# Substitutions in a minibinder against a nuclear transport factor 2 family protein

The target is a nuclear transport factor 2 family protein from Flavobacteriaceae.

Target sequence: MKKVIVVCIAIFGFQISQAQTQTEAIAKTLQKYMEGSSYNKLELLESAFIQNATLYLTGRDGDFKRYTPKEYTAFFKNKKKGEFNGRVAKILATEVIKDIATAKVEIAGPNRSWVYIDLFLLKKTEKGWLIISKTATRIDESKN

Starting binder: QLTSAEKKAEAFERETSDFTEEQKKQFIAYLEKNGYTLDEWLSFPGEGNSDLLVAAFAALLKK

Modelled complex:
């Protein structure tokens, strides 16, 4: 009886550790996105994505467009690499289903002057977890 | 139905609604100093460094 209980606890502990390991690996990939975009590290930012990833984003002109990761990095080109640009990112949720995942990330500007929610799709590949798609929307109320 | 130019003009007015006409001209020059044409800036999504430029310019005006 005690030996059976110990084996069951070990099996359950292994399953919990496996889920935590995948979540940590996804967080590392999201950290590449967050550090790349908050500190203008364009190669690091691009490396968070699979090569053929697509971002679905709305321009200031109101047009909903598709962007490659390379095109997305151009949005950060005017600041010094490694300098904090005022974007603060926070992972709100991660869900893992086998070899696919979703993530929700909040992005806020200086003093939370604007706030976006990013939704990511991720895939576990031979090279690890990579972002395959992203979309985003602004959620802050203009001016309070 | 708005043209592309009309959409961009409307977006510019919305993004710079707190600026005087002189400040709007100064903001366009500020964008160019930071490596963006006005057209590029209006076409980009709001999540990048280009979004930070409005707030950064507004902070300079308070000094």
């Amino acid at each position: 009886m005690k030996k059976v209980i110990v084996v069951c606890i070990a099996i359950f502990g292994f399953q919990i550790s496996q889920a935590q390991t995948q979540t940590e690996a996804i967080a590392k990939t999201l950290q590449k996105y967050m550090e790349g975009s908050s500190y203008n590290k364009l190669e690091l930012l691009e490396s968070a994505f699979i090569q053929n990833a697509t971002l679905y984003l709305t321009g200031r002109d109101g047009d909903f467009k598709r962007y490659t990761p390379k095109e997305y990095t151009a949005f950060f080109k005017n600041k010094k690499k490694g300098e904090f640009n005022g974007r603060v990112a926070k992972i709100l949720a991660t869900e893992v289903i086998k070899d696919i995942a979703t993530a929700k990330v909040e992005i806020a500007g200086p003093n939370r002057s604007w706030v976006y929610i990013d939704l990511f799709l991720l895939k576990k590949t031979e090279k690890g977890w990579l972002i395959i798609s992203k979309t985003a929307t602004r959620i802050d109320e203009s001016k309070n | 139905q708005l043209t592309s130019a009309e959409k961009k003009a409307e977006a510019f007015e919305r993004e710079t609604s707190d600026f005087t006409e002189e400040q709007k001209k100064q903001f366009i020059a500020y964008l160019e100093k930071n490596g963006y044409t006005l057209d590029e800036w209006l076409s980009f999504p709001g999540e990048g460094n280009s979004d930070l430029l409005v707030a950064a310019f507004a902070a300079l005006l308070k000094k």

All structures and binding outcomes here are computed, with no measurements behind them.

## Variant 1: Trp41Tyr + Leu42Ala + Phe44Met

In binder helix 3, Trp41 rests against target Arg60, and Leu42 forms backbone hydrogen bonds with target Arg60 and Asp61. Phe44, in the following loop, touches target Phe75.

Together the substitutions are predicted to be harmless, and the starting design remains the running best. Tyr41 hydrogen-bonds to target Arg60, while Ala42 and Met44 preserve the old contacts, which may explain the tolerance.

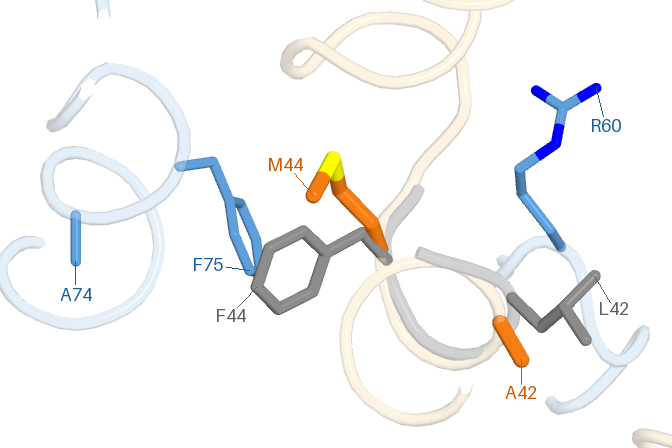
Phe44Met and Leu42Ala, with old side chains gray, new ones orange, and target Arg60, Ala74 and Phe75 blue. The close-ups each come from a single predicted structure, whose polar contacts are dashed; the description keeps to bonds found in a majority of the models.

## Variant 2: Lys7Leu + Gly35Asn + Asp51Phe

Binder Lys7 (helix 1) and Asp51 (helix 4) form salt bridges with target Asp63 and Arg60, respectively. Loop residue Gly35 grazes target Lys77.

This variant ranks lower and cannot be placed reliably on the target. Removing the charged partners is a plausible cause.

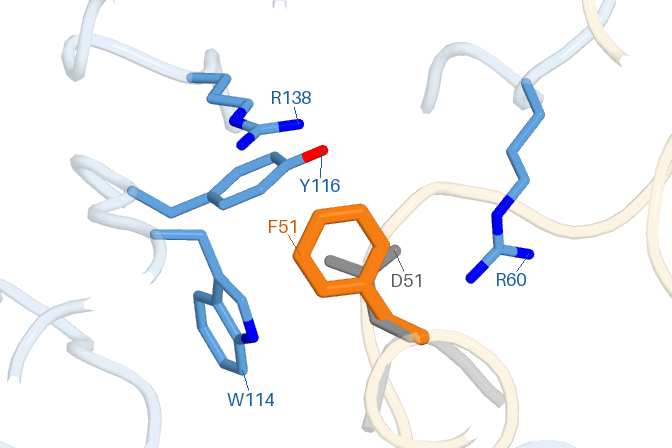
Asp51Phe with target Arg60, Trp114, Tyr116 and Arg138.

## Variant 3: Glu15Asp + Phe44Met

Glu15, in binder helix 1, lies against target Arg60, and Phe44 contacts target Phe75.

Computed binding goes up sharply, making this the running best. Asp15 forms a salt bridge with target Arg60, Met44 keeps the phenylalanine's contacts, and binder Glu47 gains a salt bridge with target Arg87. The shorter acid may meet the arginine at a better angle, though neither substitution is tested alone.

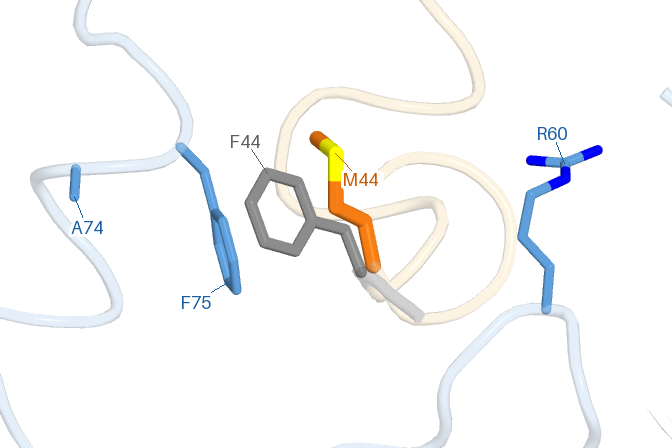
Phe44Met with target Arg60, Ala74 and Phe75.

## Variant 4: Trp41Gln

The binder's Trp41 lies against target Arg60.

Glutamine here is predicted to weaken binding greatly. It hardly reaches that arginine, which also loses its backbone hydrogen bond with binder Leu42. The broad indole ring probably supports the arginine in a way a small amide cannot.

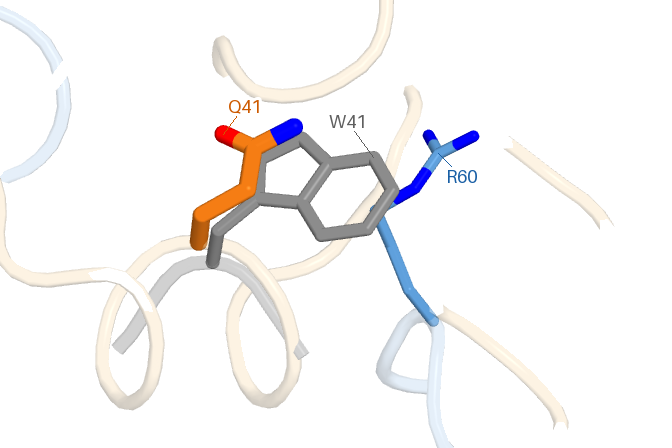
Trp41Gln beside target Arg60.

## Variant 5: Glu47Ile + Gly48Leu

Binder loop residue Glu47 hydrogen-bonds to target Tyr33 and Tyr72 and pairs with target Arg87 and Lys134, while sitting near the like-charged target Asp118. The backbone of binder Gly48 bonds to target Arg87.

The pair ranks far lower. Ile47 touches target Ile107 and Tyr116, and Leu48 meets target Tyr72, Phe75 and Phe76. Despite this packing, the hydrophobic bulk may strain the loop.

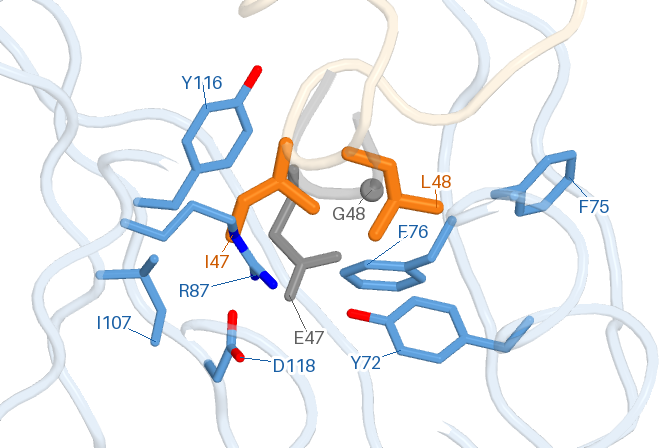
Glu47Ile and Gly48Leu among target Tyr72, Phe75, Phe76, Arg87 and Tyr116.

## Variant 6: Met44Phe + Glu47Val

In the same binder loop, Met44 touches target Phe75, and Glu47 reaches target Arg87 and Lys134.

Computed binding goes down steeply. Phe44 keeps the methionine's contacts, while Val47 rests on target Tyr72 and Tyr116 without the former backbone hydrogen bonds. A β-branched residue may distort the loop, but the reversion at 44 could also contribute.

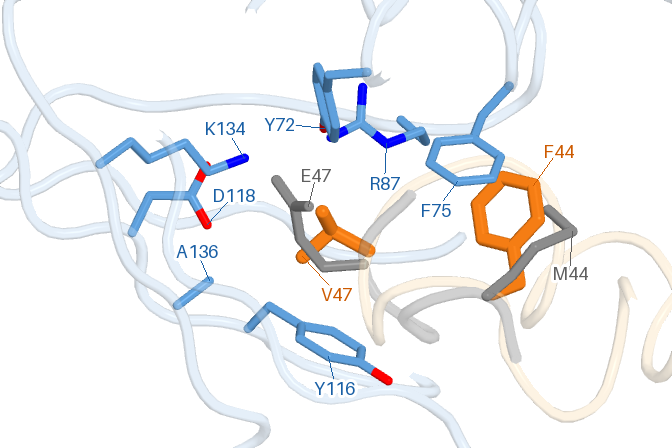
Glu47Val and Met44Phe with target Tyr72, Phe75, Arg87 and Tyr116.

## Variant 7: Ala11Glu + Glu47Trp + Ser50Trp

Ala11, in binder helix 1, brushes target Arg60 and Asp61. Glu47 pairs with target Arg87 and Lys134, and Ser50, in binder helix 4, hydrogen-bonds to target Arg60.

The combination is predicted to be very harmful. Glu11 gains a salt bridge with target Arg60, and both tryptophans press against that arginine, but the binder shifts and its Arg14 and Leu42 lose their bonds to the arginine's backbone. The rings seem too large for the original arrangement.

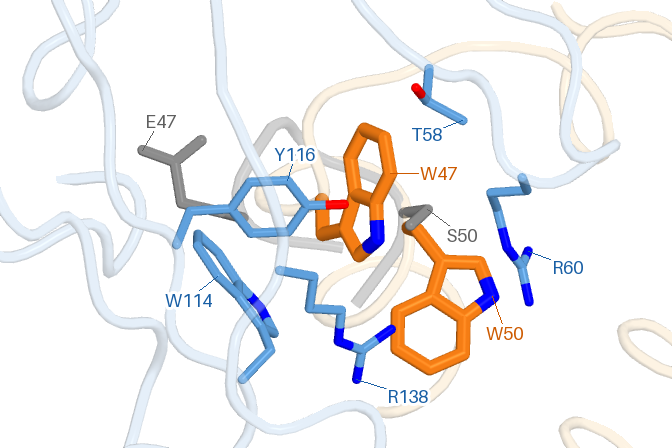
Glu47Trp and Ser50Trp near target Arg60, Tyr116 and Arg138, with the old binder overlaid on the new pose.

## Variant 8: Ser43Glu + Met44Ile

Ser43, ending binder helix 3, bonds through its backbone to target Lys65 and Tyr67. Met44 sits against target Phe75.

These substitutions are predicted to impair binding. Ile44 retains the methionine's contacts, but Glu43 loses the bond to target Lys65 and lies near target Asp61, suggesting charge repulsion.

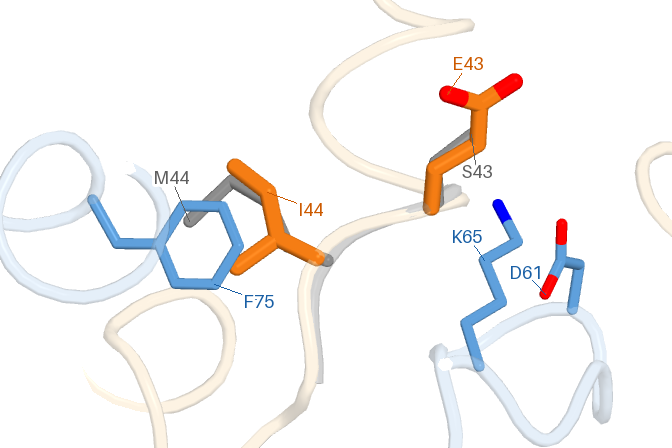
Ser43Glu and Met44Ile with target Asp61, Lys65 and Phe75.

## Variant 9: Glu47Arg + Gly48Asp

Binder Glu47 and Gly48 both bond to target Arg87 through their backbones, and the glutamate adds a salt bridge.

The variant ranks lower than the running best. Asp48 takes over that salt bridge, but Arg47 ends up near target Arg60 and Arg138, where another positive charge is probably unwelcome.

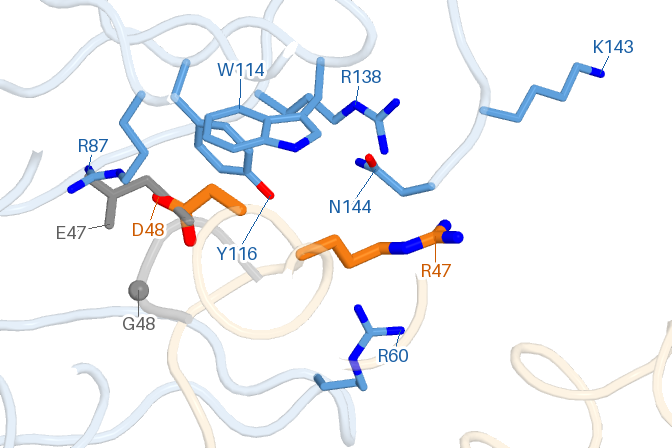
Glu47Arg and Gly48Asp near target Arg60, Arg87 and Arg138, with the old binder overlaid on the new pose.

## Variant 10: Tyr36Glu + Ser50Glu + Asp51Glu

Binder loop residue Tyr36 bonds to the backbone of target Phe75. Ser50 hydrogen-bonds to target Arg60, and Asp51 pairs with target Arg60 and Arg138.

Predicted binding weakens greatly. Glu36 only skims target Asn78, Glu50 loses the hydrogen bond, and Glu51 keeps a salt bridge only with target Arg138. Side-chain fit appears to matter more here than added negative charge.

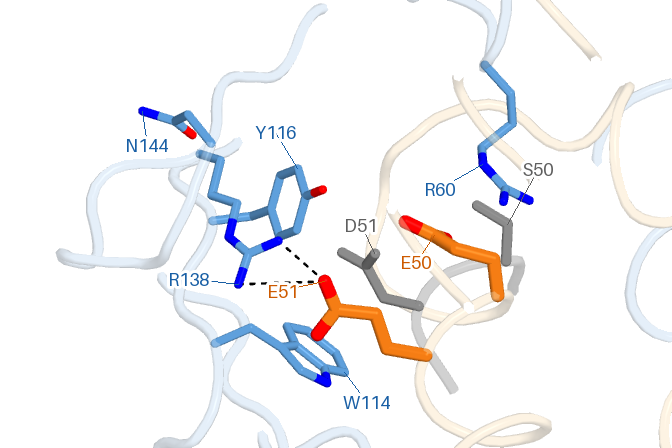
Asp51Glu and Ser50Glu with target Arg60, Trp114 and Arg138.

## Variant 11: Lys8Gly + Ser43Thr + Leu52Arg

Binder Lys8 (helix 1) touches target Asp61, Ser43 bonds to target Lys65 and Tyr67, and Leu52 (helix 4) nestles against target Asn85, Arg87 and Trp114.

Computed binding goes down. Thr43 keeps the backbone bonds, but Gly8 loses contact, and Arg52 leaves target Trp114 and approaches target Lys79. Charge repulsion and a helix loosened by glycine are both possible causes.

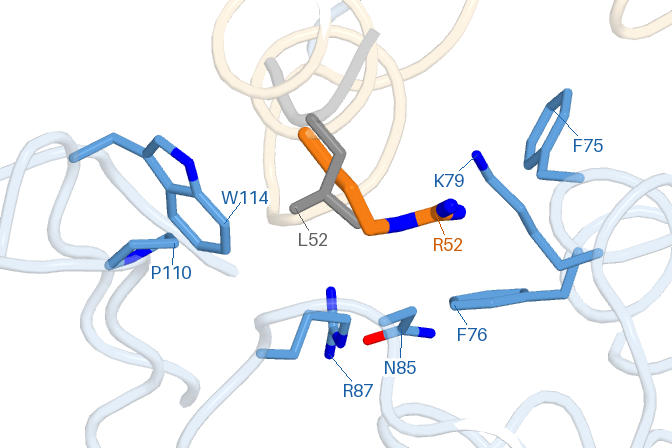
Leu52Arg with target Lys79, Asn85, Arg87 and Trp114.

## Variant 12: Leu42Asn + Ser50Gln

Both binder residues hydrogen-bond to target Arg60, Leu42 through its backbone and Ser50 through its hydroxyl.

The result ranks far lower. No dependable model of the complex emerges, so contacts cannot explain the drop.

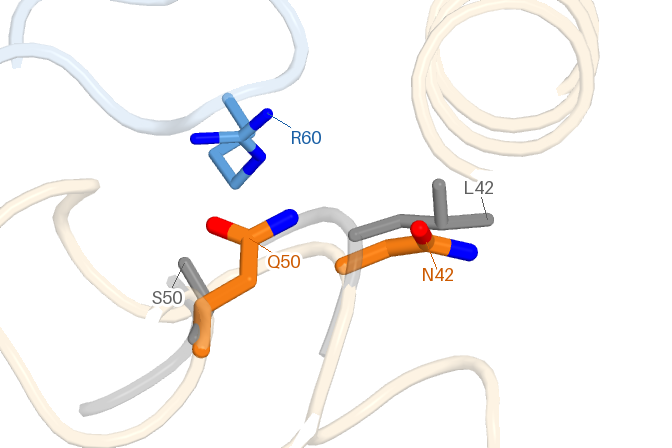
Leu42Asn and Ser50Gln with target Arg60.

## Variant 13: Glu47Gly

Binder Glu47 has polar contacts with target Tyr33, Tyr72, Arg87 and Lys134, and lies close to target Asp118.

Removing its side chain is predicted to strengthen binding, and this becomes the running best. Gly47 keeps just a backbone hydrogen bond to target Arg87. The glutamate's bonds may not have repaid the cost of burying a charge beside another acid. Glycine may also relax the loop, consistent with the lower ranks of variants carrying Ile, Val, Trp or Arg here.

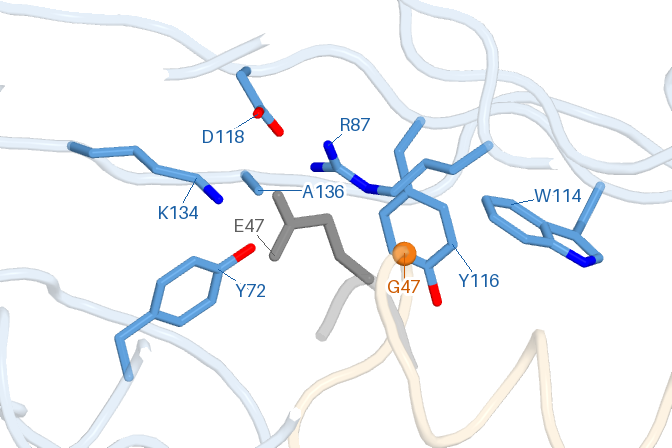
Glu47Gly with target Tyr72, Arg87, Asp118 and Lys134.

## Variant 14: Asn49Met + Leu52Tyr

In binder helix 4, Asn49 bonds to the backbone of target Phe75, and Leu52 contacts target Asn85, Gly86, Arg87 and Trp114.

The pair is predicted to be harmful. Met49 touches target Phe76, Lys79 and Asn85 but lacks the hydrogen bond, while Tyr52 loses target Arg87 and Trp114. Either loss could be responsible.

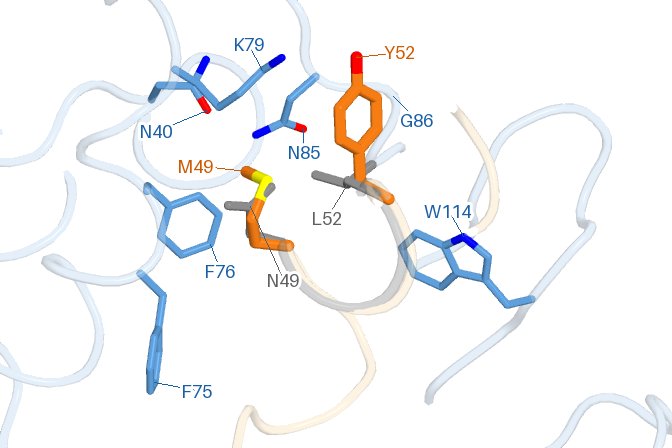
Leu52Tyr and Asn49Met with target Phe75, Lys79, Asn85 and Trp114.

## Variant 15: Lys25Gln + Trp41Tyr + Leu42Val

Lys25, in binder helix 2, has no lasting target contact. Trp41 leans on target Arg60, and the Leu42 backbone bonds to target Arg60 and Asp61.

This combination ranks lower. Gln25 stays off the interface, Val42 keeps the backbone bonds, and Tyr41 hydrogen-bonds to target Arg60. Binder Arg14 now sits near that arginine, possibly repelling it.

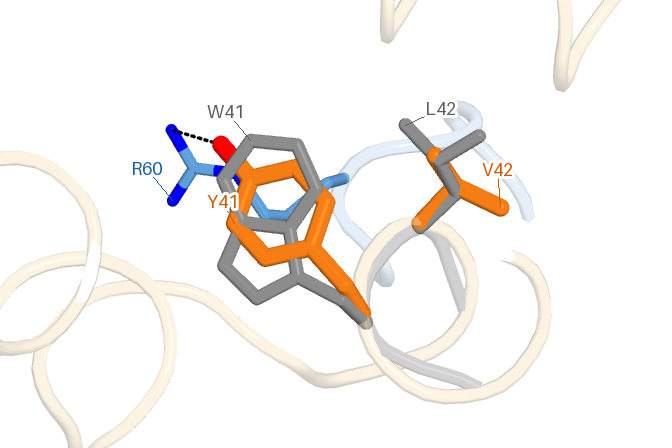
Leu42Val and Trp41Tyr beside target Arg60.

## Variant 16: Trp41Tyr

Only binder Trp41, which flanks target Arg60, changes here.

On its own, the substitution is predicted to impair binding. Tyr41 adds a hydrogen bond to target Arg60, but binder Arg14 again lies near that like charge, as it does with Gln41. The larger indole probably organizes this spot better. In variant 1, the other substitutions or the different background may mask the cost.

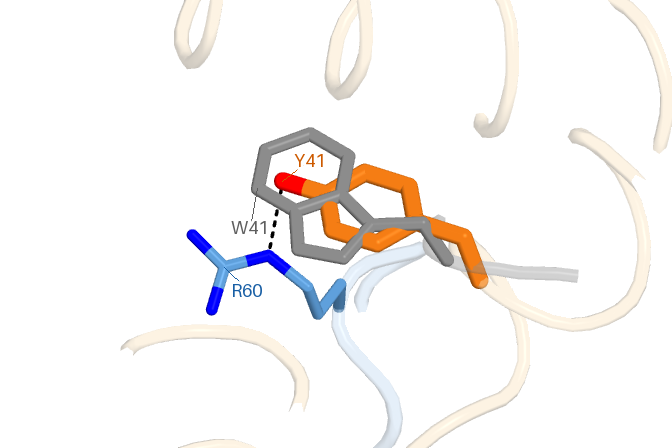
Trp41Tyr beside target Arg60.

## Variant 17: Lys25Gln + Tyr36Trp + Ala55Asp

Binder Lys25 makes no persistent contact. Tyr36 bonds to the backbone of target Phe75 and touches target Lys77, while Ala55, in binder helix 4, just reaches target Trp114.

Computed binding goes up, and all three substitutions join the running best. Trp36 trades the hydrogen bond for packing against target Phe75, and Asp55 hydrogen-bonds to target Trp114. Gln25 remains off the interface, so the other two are the likelier contributors, though neither is isolated.

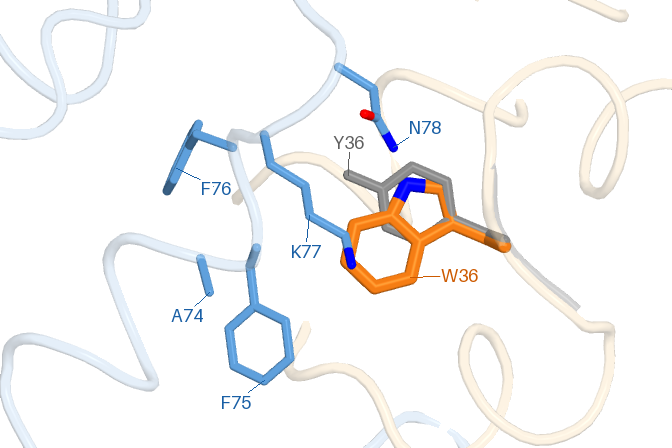
Tyr36Trp with target Phe75, Lys77 and Asn78.

## The final design and what the predictions favor

The overall best comes from variant 17 and ranks far higher than the start. It carries Glu15Asp + Lys25Gln + Tyr36Trp + Phe44Met + Glu47Gly + Ala55Asp.

Final binder: QLTSAEKKAEAFERDTSDFTEEQKQQFIAYLEKNGWTLDEWLSMPGGGNSDLLVDAFAALLKK

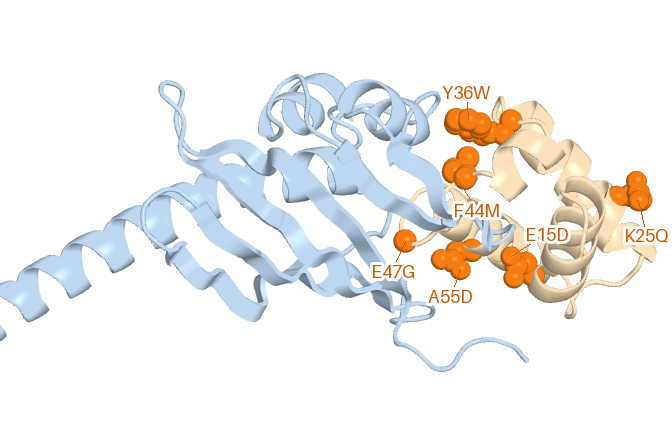
The final complex, with the target pale blue, the binder pale orange, and side chains that differ from the start as orange spheres.

The predictions favor a binder that surrounds target Arg60, using aspartates at 15 and 51, a small hydrogen-bonding serine at 50, backbone bonds from 42 and 44, and tryptophan at 41. That tryptophan and the glycine at binder position 47 are the best-supported choices, because single substitutions test them.

The remaining preferences rest on combined substitutions. Target Phe75 is covered by the binder's hydrophobic Trp36, Met44 and Pro45, with binder Asn49 bonding to its backbone. Target Trp114 suits leucine at binder position 52 and a hydrogen-bond acceptor such as aspartate at 55.

The predictions argue against smaller side chains at binder position 41, bulky or branched ones at 47, and larger ones at 48, 50 and 51. They also disfavor an acid at 43, beside target Asp61, and added positive charge near target Arg60, Lys79 or Arg138.